Q: Our target is a DUF5615 domain-containing protein from bacteria, and the binder is a nanobody. Here are the sequences.

Target: MTETVHLLADMNISPLTVALMQQQGWDVIRVSDRLPANAPDWEVLRLAREENRVLITHDLDFSSLLAISGWSKPSLITLRLHNVDPDTVARYVDRVLRRFGQRLLEGCAVSVDEQSIRLRPLPIS

Starting nanobody: QVQLVETGGGLVQAGGSLRLSCVASGGSIRNAPVGWFRQAPGKERDFVAGIFMASGISYYQDSVKGRFTISRDNAKNTVYLQMNSLKPEDTAVYYCKAVLRNEGDPGILTIVWGRGTLVTVSS

Predicted structure:
């Protein structure tokens, strides 16, 4: 059985980024595919956990919510990029998924900026 | 270095109320999320409620919604948990937790826990 990462894109991720990731072969859905587009962050985090999807967001609040919850899932990718062109974002996410896929399946929080990728195991303690 | 101290625990009859306080010292929690957790004997530490100190937005575990209210006073560097309609099942040590984000590198998170305060709800 091949284990692959499944993704949930927060509404602040461009639909063009999602489309590019889907073209690259990733299973990515948007929050609006399951919940109202304005769903509270807590409900978005719960959705990601229930469906065993890695949450992708530009919003720093999700890492704080994940830390407060004490949960070991969902895994989280927080993008802290200055350049948010959809192509650029898709490339950064693809690299994280290919390099850290196993860690994302096990449970981790990843923070990405132009200079670094930082990874912290879940639960954040 | 931030330290958290919980107060307000005690013995109360079922149906009663208590108000817990979590006071931070040694630094500000104004921009932090802060939460309450509880641990009953023999059980894991469970999330109860949380609040973003800056915005006041709060969130609750389903089992306490409508009975517990989290609130904050940024001037006093304090978070409160108002617990109403208490049940024996609410008996636990209650802990305050803060998540501090590094100003120079927001990707760095530091977790601070308080020492806990015991709440006992008798039948």
């Amino acid at each position: 059985m091949t284990e692959t990462v499944h993704l949930l894109a927060d509404m602040n991720i461009s639909p063009l980024t999602v489309a590019l990731m889907q073209q690259q072969g990733w299973d990515v859905i948007r929050v609006s595919d399951r919940l109202p587009a304005n769903a509270p962050d807590w409900e978005v985090l719960r959705l990601a956990r229930e469906e065993n999807r890695v949450l992708i967001t530009h919003d720093l609040d999700f890492s704080s919510l994940l830390a407060i919850s004490g949960w070991s899932k969902p895994s989280l990718i927080t993008l802290r990029l200055h350049n948010v062109d959809p192509d650029t974002v898709a490339r950064y996410v693809d690299r994280v998924l290919r390099r850290f896929g196993q860690r994302l399946l096990e449970g981790c929080a990843v923070s990405v900026d132009e200079q670094s990728i930082r990874l912290r195991p879940l639960p954040i303690s | 270095q931030v330290q958290l101290v919980e107060t307000g625990g005690g013995l109360v009859q079922a149906g009663g109320s208590l108000r817990l306080s979590c006071v931070a010292s040694g630094g500000s929690i104004r921009n932090a999320p802060v939460g309450w957790f509880r641990q009953a004997p023999g059980k894991e530490r469970d999330f109860v409620a949380g609040i973003f100190m800056a915005s006041g937005i709060s969130y609750y575990q389903d089992s306490v919604k409508g009975r517990f209210t989290i609130s904050r006073d940024n001037a006093k560097n304090t978070v409160y948990l108002q617990m109403n309609s208490l049940k024996p099942e609410d008996t636990a040590v209650y802990y305050c937790k803060a998540v501090l984000r590094n100003e120079g590198d927001p990707g760095i998170l530091t977790i601070v826990w308080g020492r806990g305060t015991l709440v006992t709800v008798s039948s």

How does the starting design sit on the target?

A: Both the structures and the verdicts in this conversation come from computation, and no affinity has been measured. Residues are numbered sequentially along each chain, not by an antibody scheme. In the model, the CDR3 loop does much of the work. Binder K97 hydrogen-bonds to the backbone of target A67 and packs against I68, which V99 also covers. R101 reaches L60, S63 and S64, D105 forms salt bridges with target R80 and R118, and I111 rests on I124 and S125. From the other loops and the framework, P33 meets S64, F52 meets D61 and L65, F47 and Y59 meet W42, and D62 pairs with R46. So the target offers a greasy, serine-dotted helical face beside a basic patch.

Q: Trial 1 makes two edits to that template: V to A at position 34 and V to L at position 99. V34, in CDR1, only grazes target I68, while V99, in CDR3, packs on A67 and I68. What happens?

A: The pair is expected to hurt badly, so the template stays as it is. The model no longer places either new residue with confidence, so there are no new contacts to read. One edit removes bulk and the other adds it, and this trial can't say which matters more.

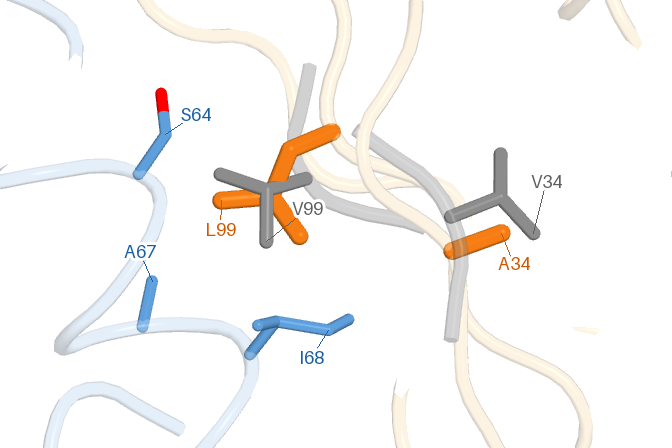
Edits V99L and V34A near target S64, A67 and I68, with the old side chains in gray, the new ones in orange and the target's residues in blue. These views use one predicted model apiece and draw its polar contacts as dashes; some don't hold up in repeat predictions, and the text doesn't count them.

Q: Trial 2 pairs Y to I at position 59 with G to D at position 107. Y59, in CDR2, packs on W42, L65 and I68. G107, in CDR3, has only slight contact with R80 and S111. How does the pair fare?

A: There is a large predicted gain, and both edits enter the template. D107 now forms salt bridges with R80 and R118, packs on R118 and hydrogen-bonds to S111. I59 keeps W42 but gives up L65 and I68. Nearby, F52 trades D61 for S64, and L109 adds I124. A negative charge placed beside two arginines is a likely contributor, though the edits arrive together and the credit can't yet be divided.

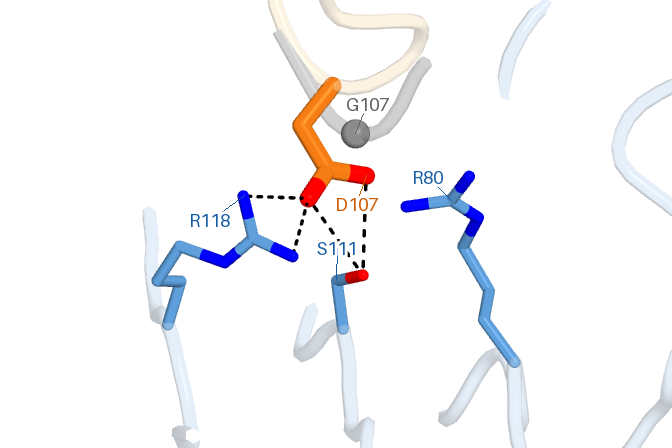
Edit G107D beside target R80, S111 and R118.

Q: Trial 3 changes that new residue alone, D to S at position 107. The aspartate holds R80, R118 and S111. Does serine serve as well?

A: The design is predicted to bind worse, and D107 stays. Serine merely brushes the same three target residues, with no salt bridge. K97 finds the backbone of I124 but stops packing on I68, while L109 makes a backbone hydrogen bond to R120. Those gains don't make up the difference, probably because serine is polar but carries no charge to offer the arginines.

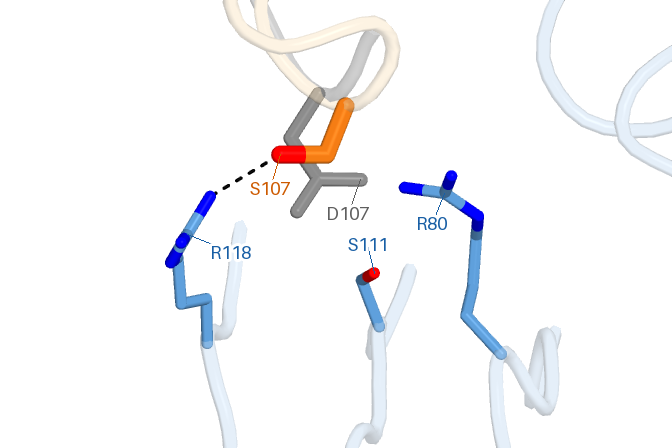
Edit D107S beside target R80, S111 and R118.

Q: Trial 4 combines G to L at position 35 with I to V at position 59. G35, in CDR1, lies lightly against I68, and I59 packs on W42. What does the model say?

A: The modelled interaction gets much weaker, so neither edit is kept. Neither new side chain has a trustworthy position, which leaves the contacts silent about the cause. Valine is a mild change from isoleucine and leucine a drastic one from glycine, so crowding at 35 is the likelier suspect, but the trial doesn't separate them.

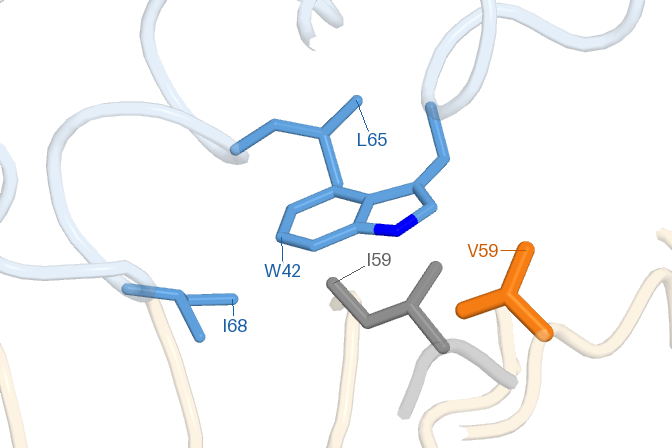
Edit I59V near target W42, L65 and I68.

Q: Trial 5 is a single edit, I to W at position 111. This CDR3 isoleucine packs on S125, near the target's C-terminal end. Can a large aromatic side chain take its place?

A: Predicted binding is greatly reduced, and I111 remains. The tryptophan has no dependable placement in the model, so its contacts can't be compared. The side chain is much larger than isoleucine, and lack of room is a reasonable guess.

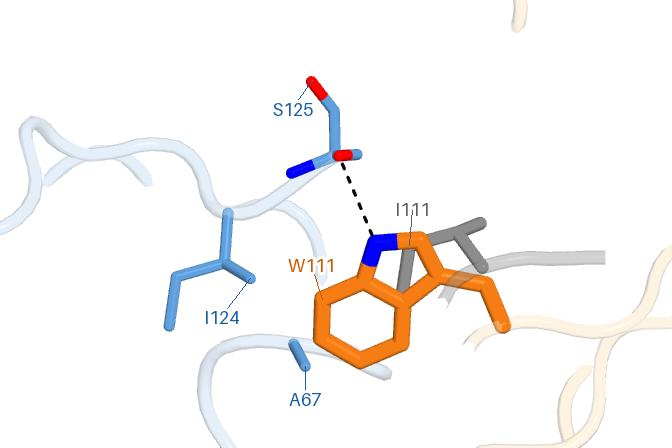
Edit I111W near target A67, I124 and S125.

Q: Trial 6 makes G to N at position 35 and K to T at position 97. G35 has its light touch on I68, while K97 hydrogen-bonds to the backbone of A67 and packs on I68. Does the template change?

A: No. The pair is expected to hurt severely, and both residues lose any reliable position in the model. Threonine is shorter than lysine and uncharged, so it may not be able to replace lysine's reach. Asparagine at 35 may be just as much to blame.

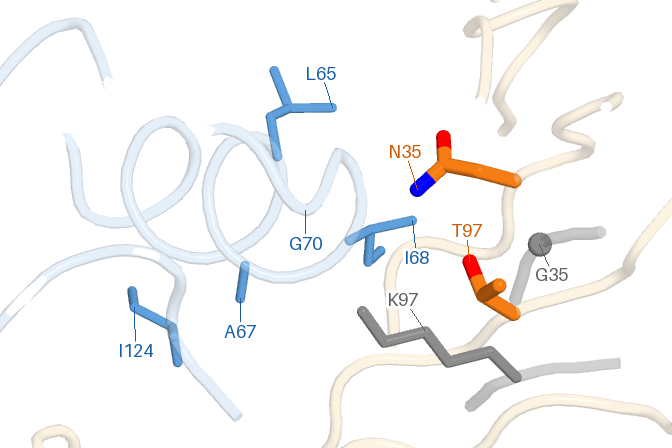
Edits K97T and G35N near target L65, A67, I68, G70 and I124.

Q: Trial 7 tries P to Y at position 106. This CDR3 proline packs on R80, next door to D107. What does tyrosine do there?

A: It brings a large predicted loss, so the proline stays. Y106 leaves R80 and packs on L60 instead. That one exchange hardly accounts for so big a drop. The bulk of tyrosine may disturb the loop, but the contacts don't show it.

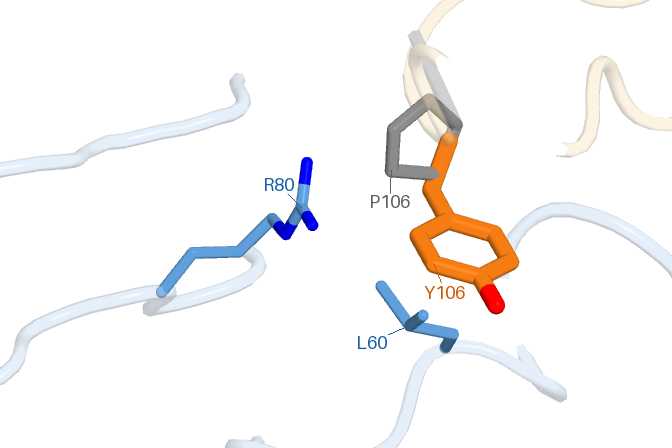
Edit P106Y near target L60 and R80.

Q: Trial 8 returns to position 107 with D to E. The charge is the same and the side chain is longer. The aspartate has salt bridges to R80 and R118 and a hydrogen bond to S111. Is glutamate an equal substitute?

A: Not in the model: the design is predicted to bind worse, and the aspartate is retained. E107 keeps the salt bridge to R80 and the hydrogen bond to S111, but only packs on R118 without pairing with it. P106 also loses its contact with R80. The extra length seems to suit this spot less well, even with the charge preserved.

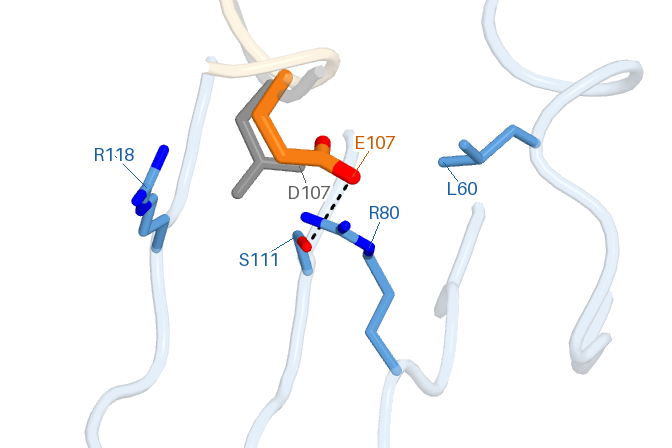
Edit D107E near target L60, R80, S111 and R118.

Q: Trial 9 makes D to Y at position 107 together with I to V at position 111. D107 has the contacts just described, and I111 packs on S125. What follows?

A: Predicted binding is reduced, and the template is unchanged. Y107 packs on S111 and R118 but has no salt bridge, while V111 still packs on S125. P106 picks up L60. Since V111 keeps its neighbour, the missing negative charge is the more visible loss, though the two edits aren't tested apart.

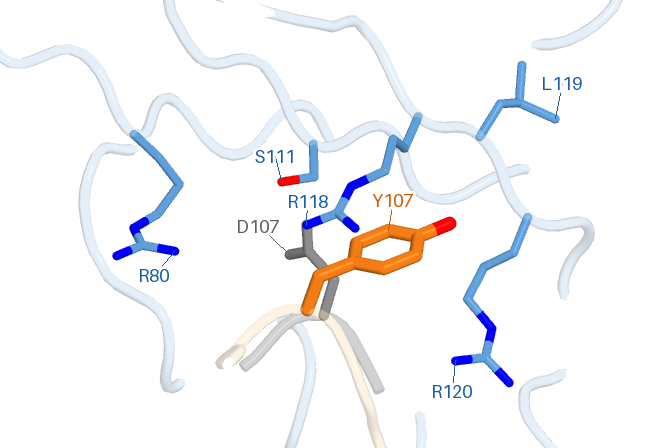
Edit D107Y near target R80, S111, R118, L119 and R120.

Q: Trial 10 changes R to Q at position 101. This CDR3 arginine hydrogen-bonds to the backbone of L60 and to S63 and S64. Can a shorter, neutral side chain do the same job?

A: The modelled interaction becomes far weaker, so R101 stays. Q101 keeps L60's backbone and S64 but drops S63, and F52 loses S64. D105 gains a salt bridge with R80 and P106 gains L60, yet the prediction still falls. Glutamine's shorter reach is a plausible reason for the lost serine contact.

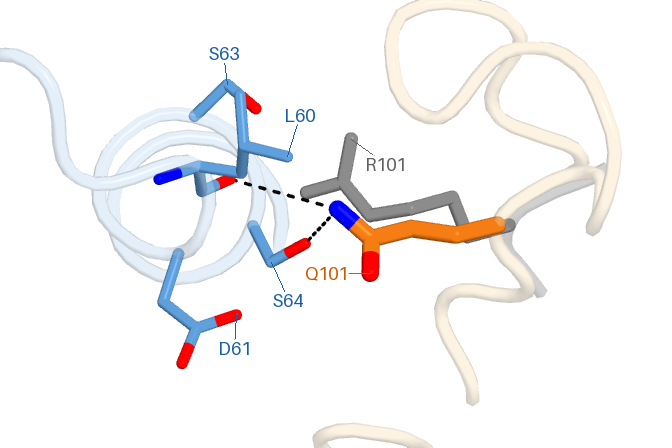
Edit R101Q near target L60, D61, S63 and S64.

Q: Trial 11 goes to CDR1 with P to L at position 33. In the current template the proline packs on I68. How does leucine compare?

A: It is expected to help, a plain gain, and L33 joins the template. The leucine packs on S64, L65 and I68. Around it, V99 adds S64 and F52 swaps S64 for D61, while F47 loses S69. A larger, flexible greasy side chain probably covers this mostly hydrophobic stretch of helix better than proline does.

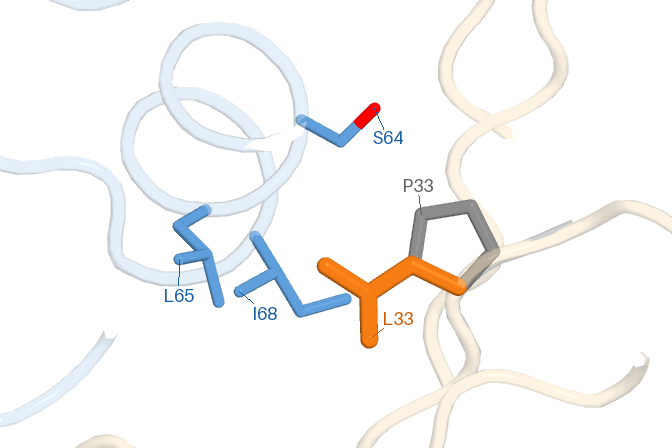
Edit P33L near target S64, L65 and I68.

Q: Trial 12 pairs F to Y at position 52 with L to T at position 109. F52, in CDR2, packs on D61 and L65. L109, in CDR3, packs on S63 and I124. What is the verdict?

A: A large predicted loss, and neither edit is carried forward. Y52 keeps L65 but not D61. T109 gives up its packing on S63 and I124 for a hydrogen bond to R120. Swapping a greasy side chain for a small polar one may cost more packing than the new bond returns, but the tyrosine may share the blame.

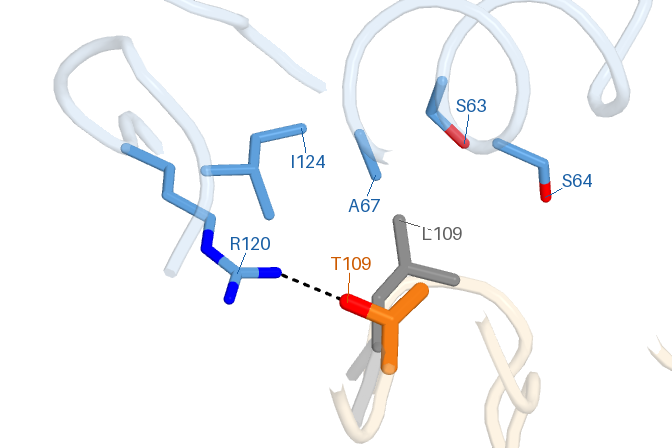
Edit L109T near target S63, S64, A67, R120 and I124.

Q: Trial 13 combines V to L at position 34 with P to L at position 106. V34 only skims I68, and P106 packs on R80. Does either leucine matter?

A: Together they leave predicted binding essentially unchanged, so the template keeps V34 and P106. L34 still just skims I68, while L106 holds R80 and adds L60. The extra contact brings no visible benefit. Small effects could be cancelling each other, which a paired trial can't reveal.

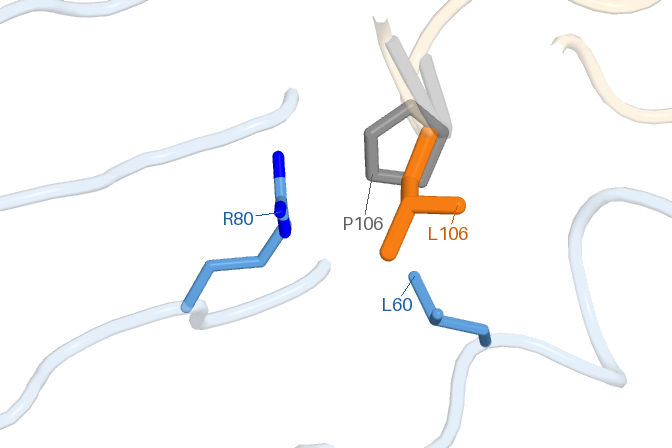
Edit P106L near target L60 and R80.

Q: Trial 14 makes G to D at position 35 and F to Y at position 52. G35 sits lightly on I68, and F52 packs on D61 and L65. What comes of it?

A: The pair is predicted to bind much worse, and the template stands. Neither new residue is placed with any certainty. An acidic side chain facing greasy I68 is a poor match on general grounds, but F52 changes as well, so the cause stays open.

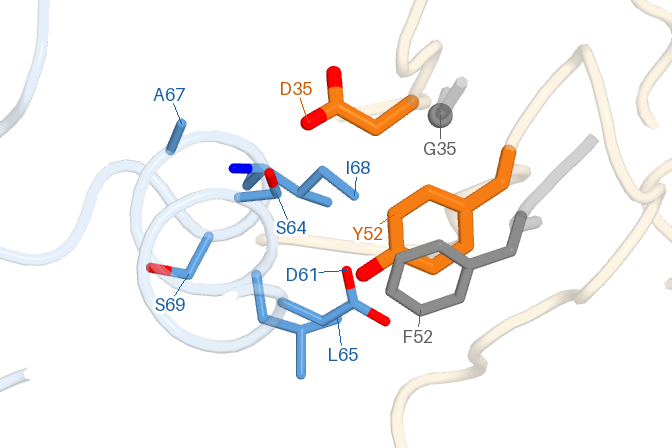
Edits F52Y and G35D near target D61, S64, L65, A67, I68 and S69.

Q: Trial 15 is V to F at position 99. The valine now packs on S64, A67 and I68. Does a bigger aromatic ring suit that surface?

A: The prediction is a loss. V99 is kept. F99 still packs on A67 and I68 but not on S64, and its neighbours suffer: K97 loses both its hydrogen bond to A67's backbone and its packing on I68, and L109 loses S63. The larger ring probably crowds the residues around it.

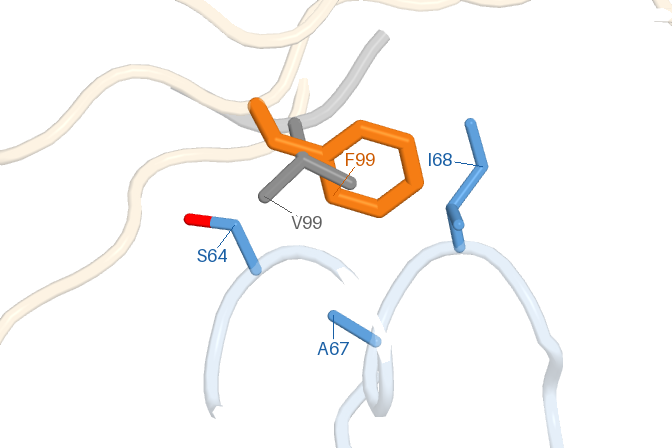
Edit V99F near target S64, A67 and I68.

Q: Trial 16 tests K to N at position 97 by itself. The lysine hydrogen-bonds to the backbone of A67 and I68 and packs on I68. Can asparagine stand in?

A: Predicted binding is reduced, and K97 remains. N97 has little more than a passing contact with I68, and the backbone hydrogen bonds are gone. Asparagine is polar too, but it is probably too short to do what lysine does here.

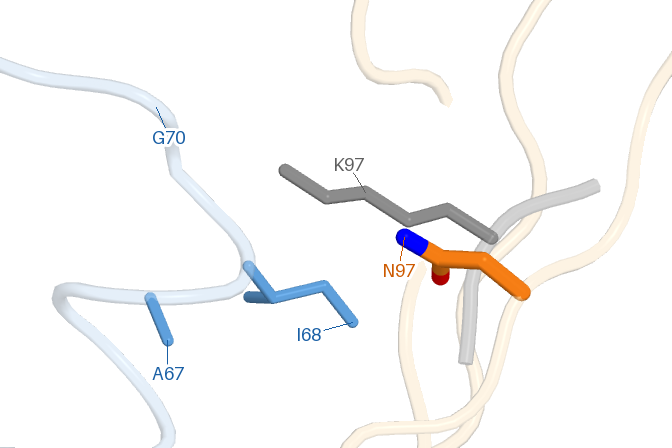
Edit K97N near target A67, I68 and G70.

Q: Trial 17 puts V to L at position 99, this time with V34 left alone. V99 packs on S64, A67 and I68. Is leucine acceptable there?

A: It is expected to hurt a great deal, so valine stays. L99 keeps A67 and I68 but loses S64, and L109 loses S63. The contact changes are modest beside the size of the drop. Leucine's extra bulk may be the problem, as it may be for phenylalanine.

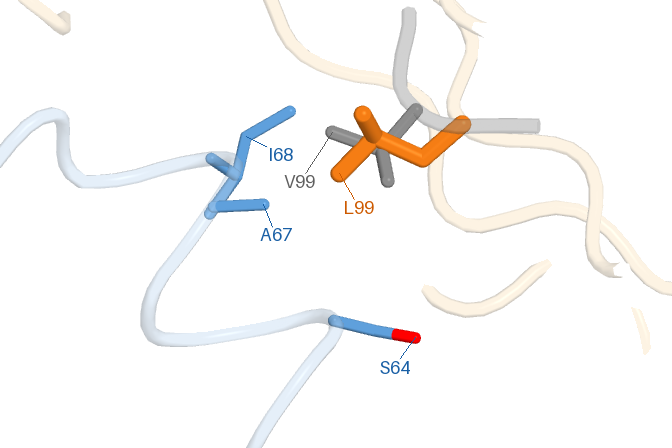
Edit V99L near target S64, A67 and I68.

Q: Which design stands as the overall best, and what separates it from the start?

A: It is the template set in trial 11, which carries Y59I, G107D and P33L. It is predicted to bind far better than the starting design, with a confidently modelled interface.

Final nanobody: QVQLVETGGGLVQAGGSLRLSCVASGGSIRNALVGWFRQAPGKERDFVAGIFMASGISIYQDSVKGRFTISRDNAKNTVYLQMNSLKPEDTAVYYCKAVLRNEGDPDILTIVWGRGTLVTVSS

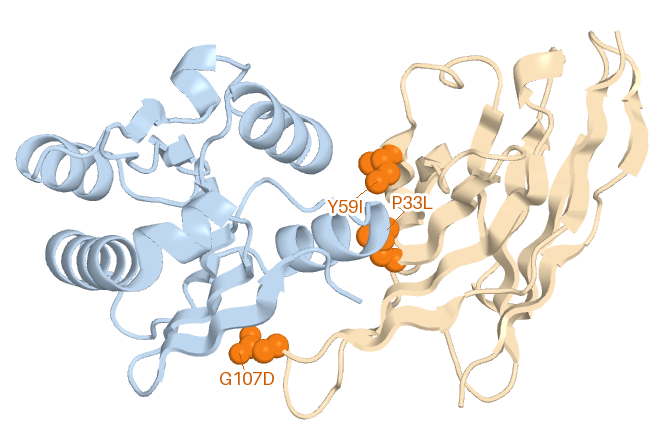
The whole final complex, with the target in pale blue, the binder in pale orange and the side chains that differ from the start as orange spheres.

Q: So what does this target want from a binder?

A: The predictions favor a negative charge at the basic patch. At position 107, aspartate beats serine and glutamate in single edits, so both the charge and the shorter length appear to count. D105, which pairs with R118, and D62, which pairs with R46, fit the same pattern, but neither is varied.

Against the helical face, they favor compact greasy side chains. Leucine at 33 is better than proline. Valine at 99 is better than leucine or phenylalanine, so extra bulk is best avoided there. Isoleucine at 111 is preferred to tryptophan, while valine there is tried only alongside the loss of D107. I59 arrives with D107, so its own share of the gain is unknown.

Long basic side chains are favored at two CDR3 positions: K97, which reaches the backbone of A67 and I68, and R101, which reaches L60, S63 and S64. Shorter N97 and Q101 are both predicted to be worse.

Some lessons stay tentative. Every replacement of G35 coincides with a large predicted loss, but always with a second edit, so keeping the glycine is the cautious choice. The same caution covers F52 and L109. At 106, tyrosine is best avoided, while leucine looks tolerable in its one paired trial. A new contact alone is no guarantee of a better prediction: Y106, Q101 and T109 all come with new contacts, and all their designs are predicted to be much worse.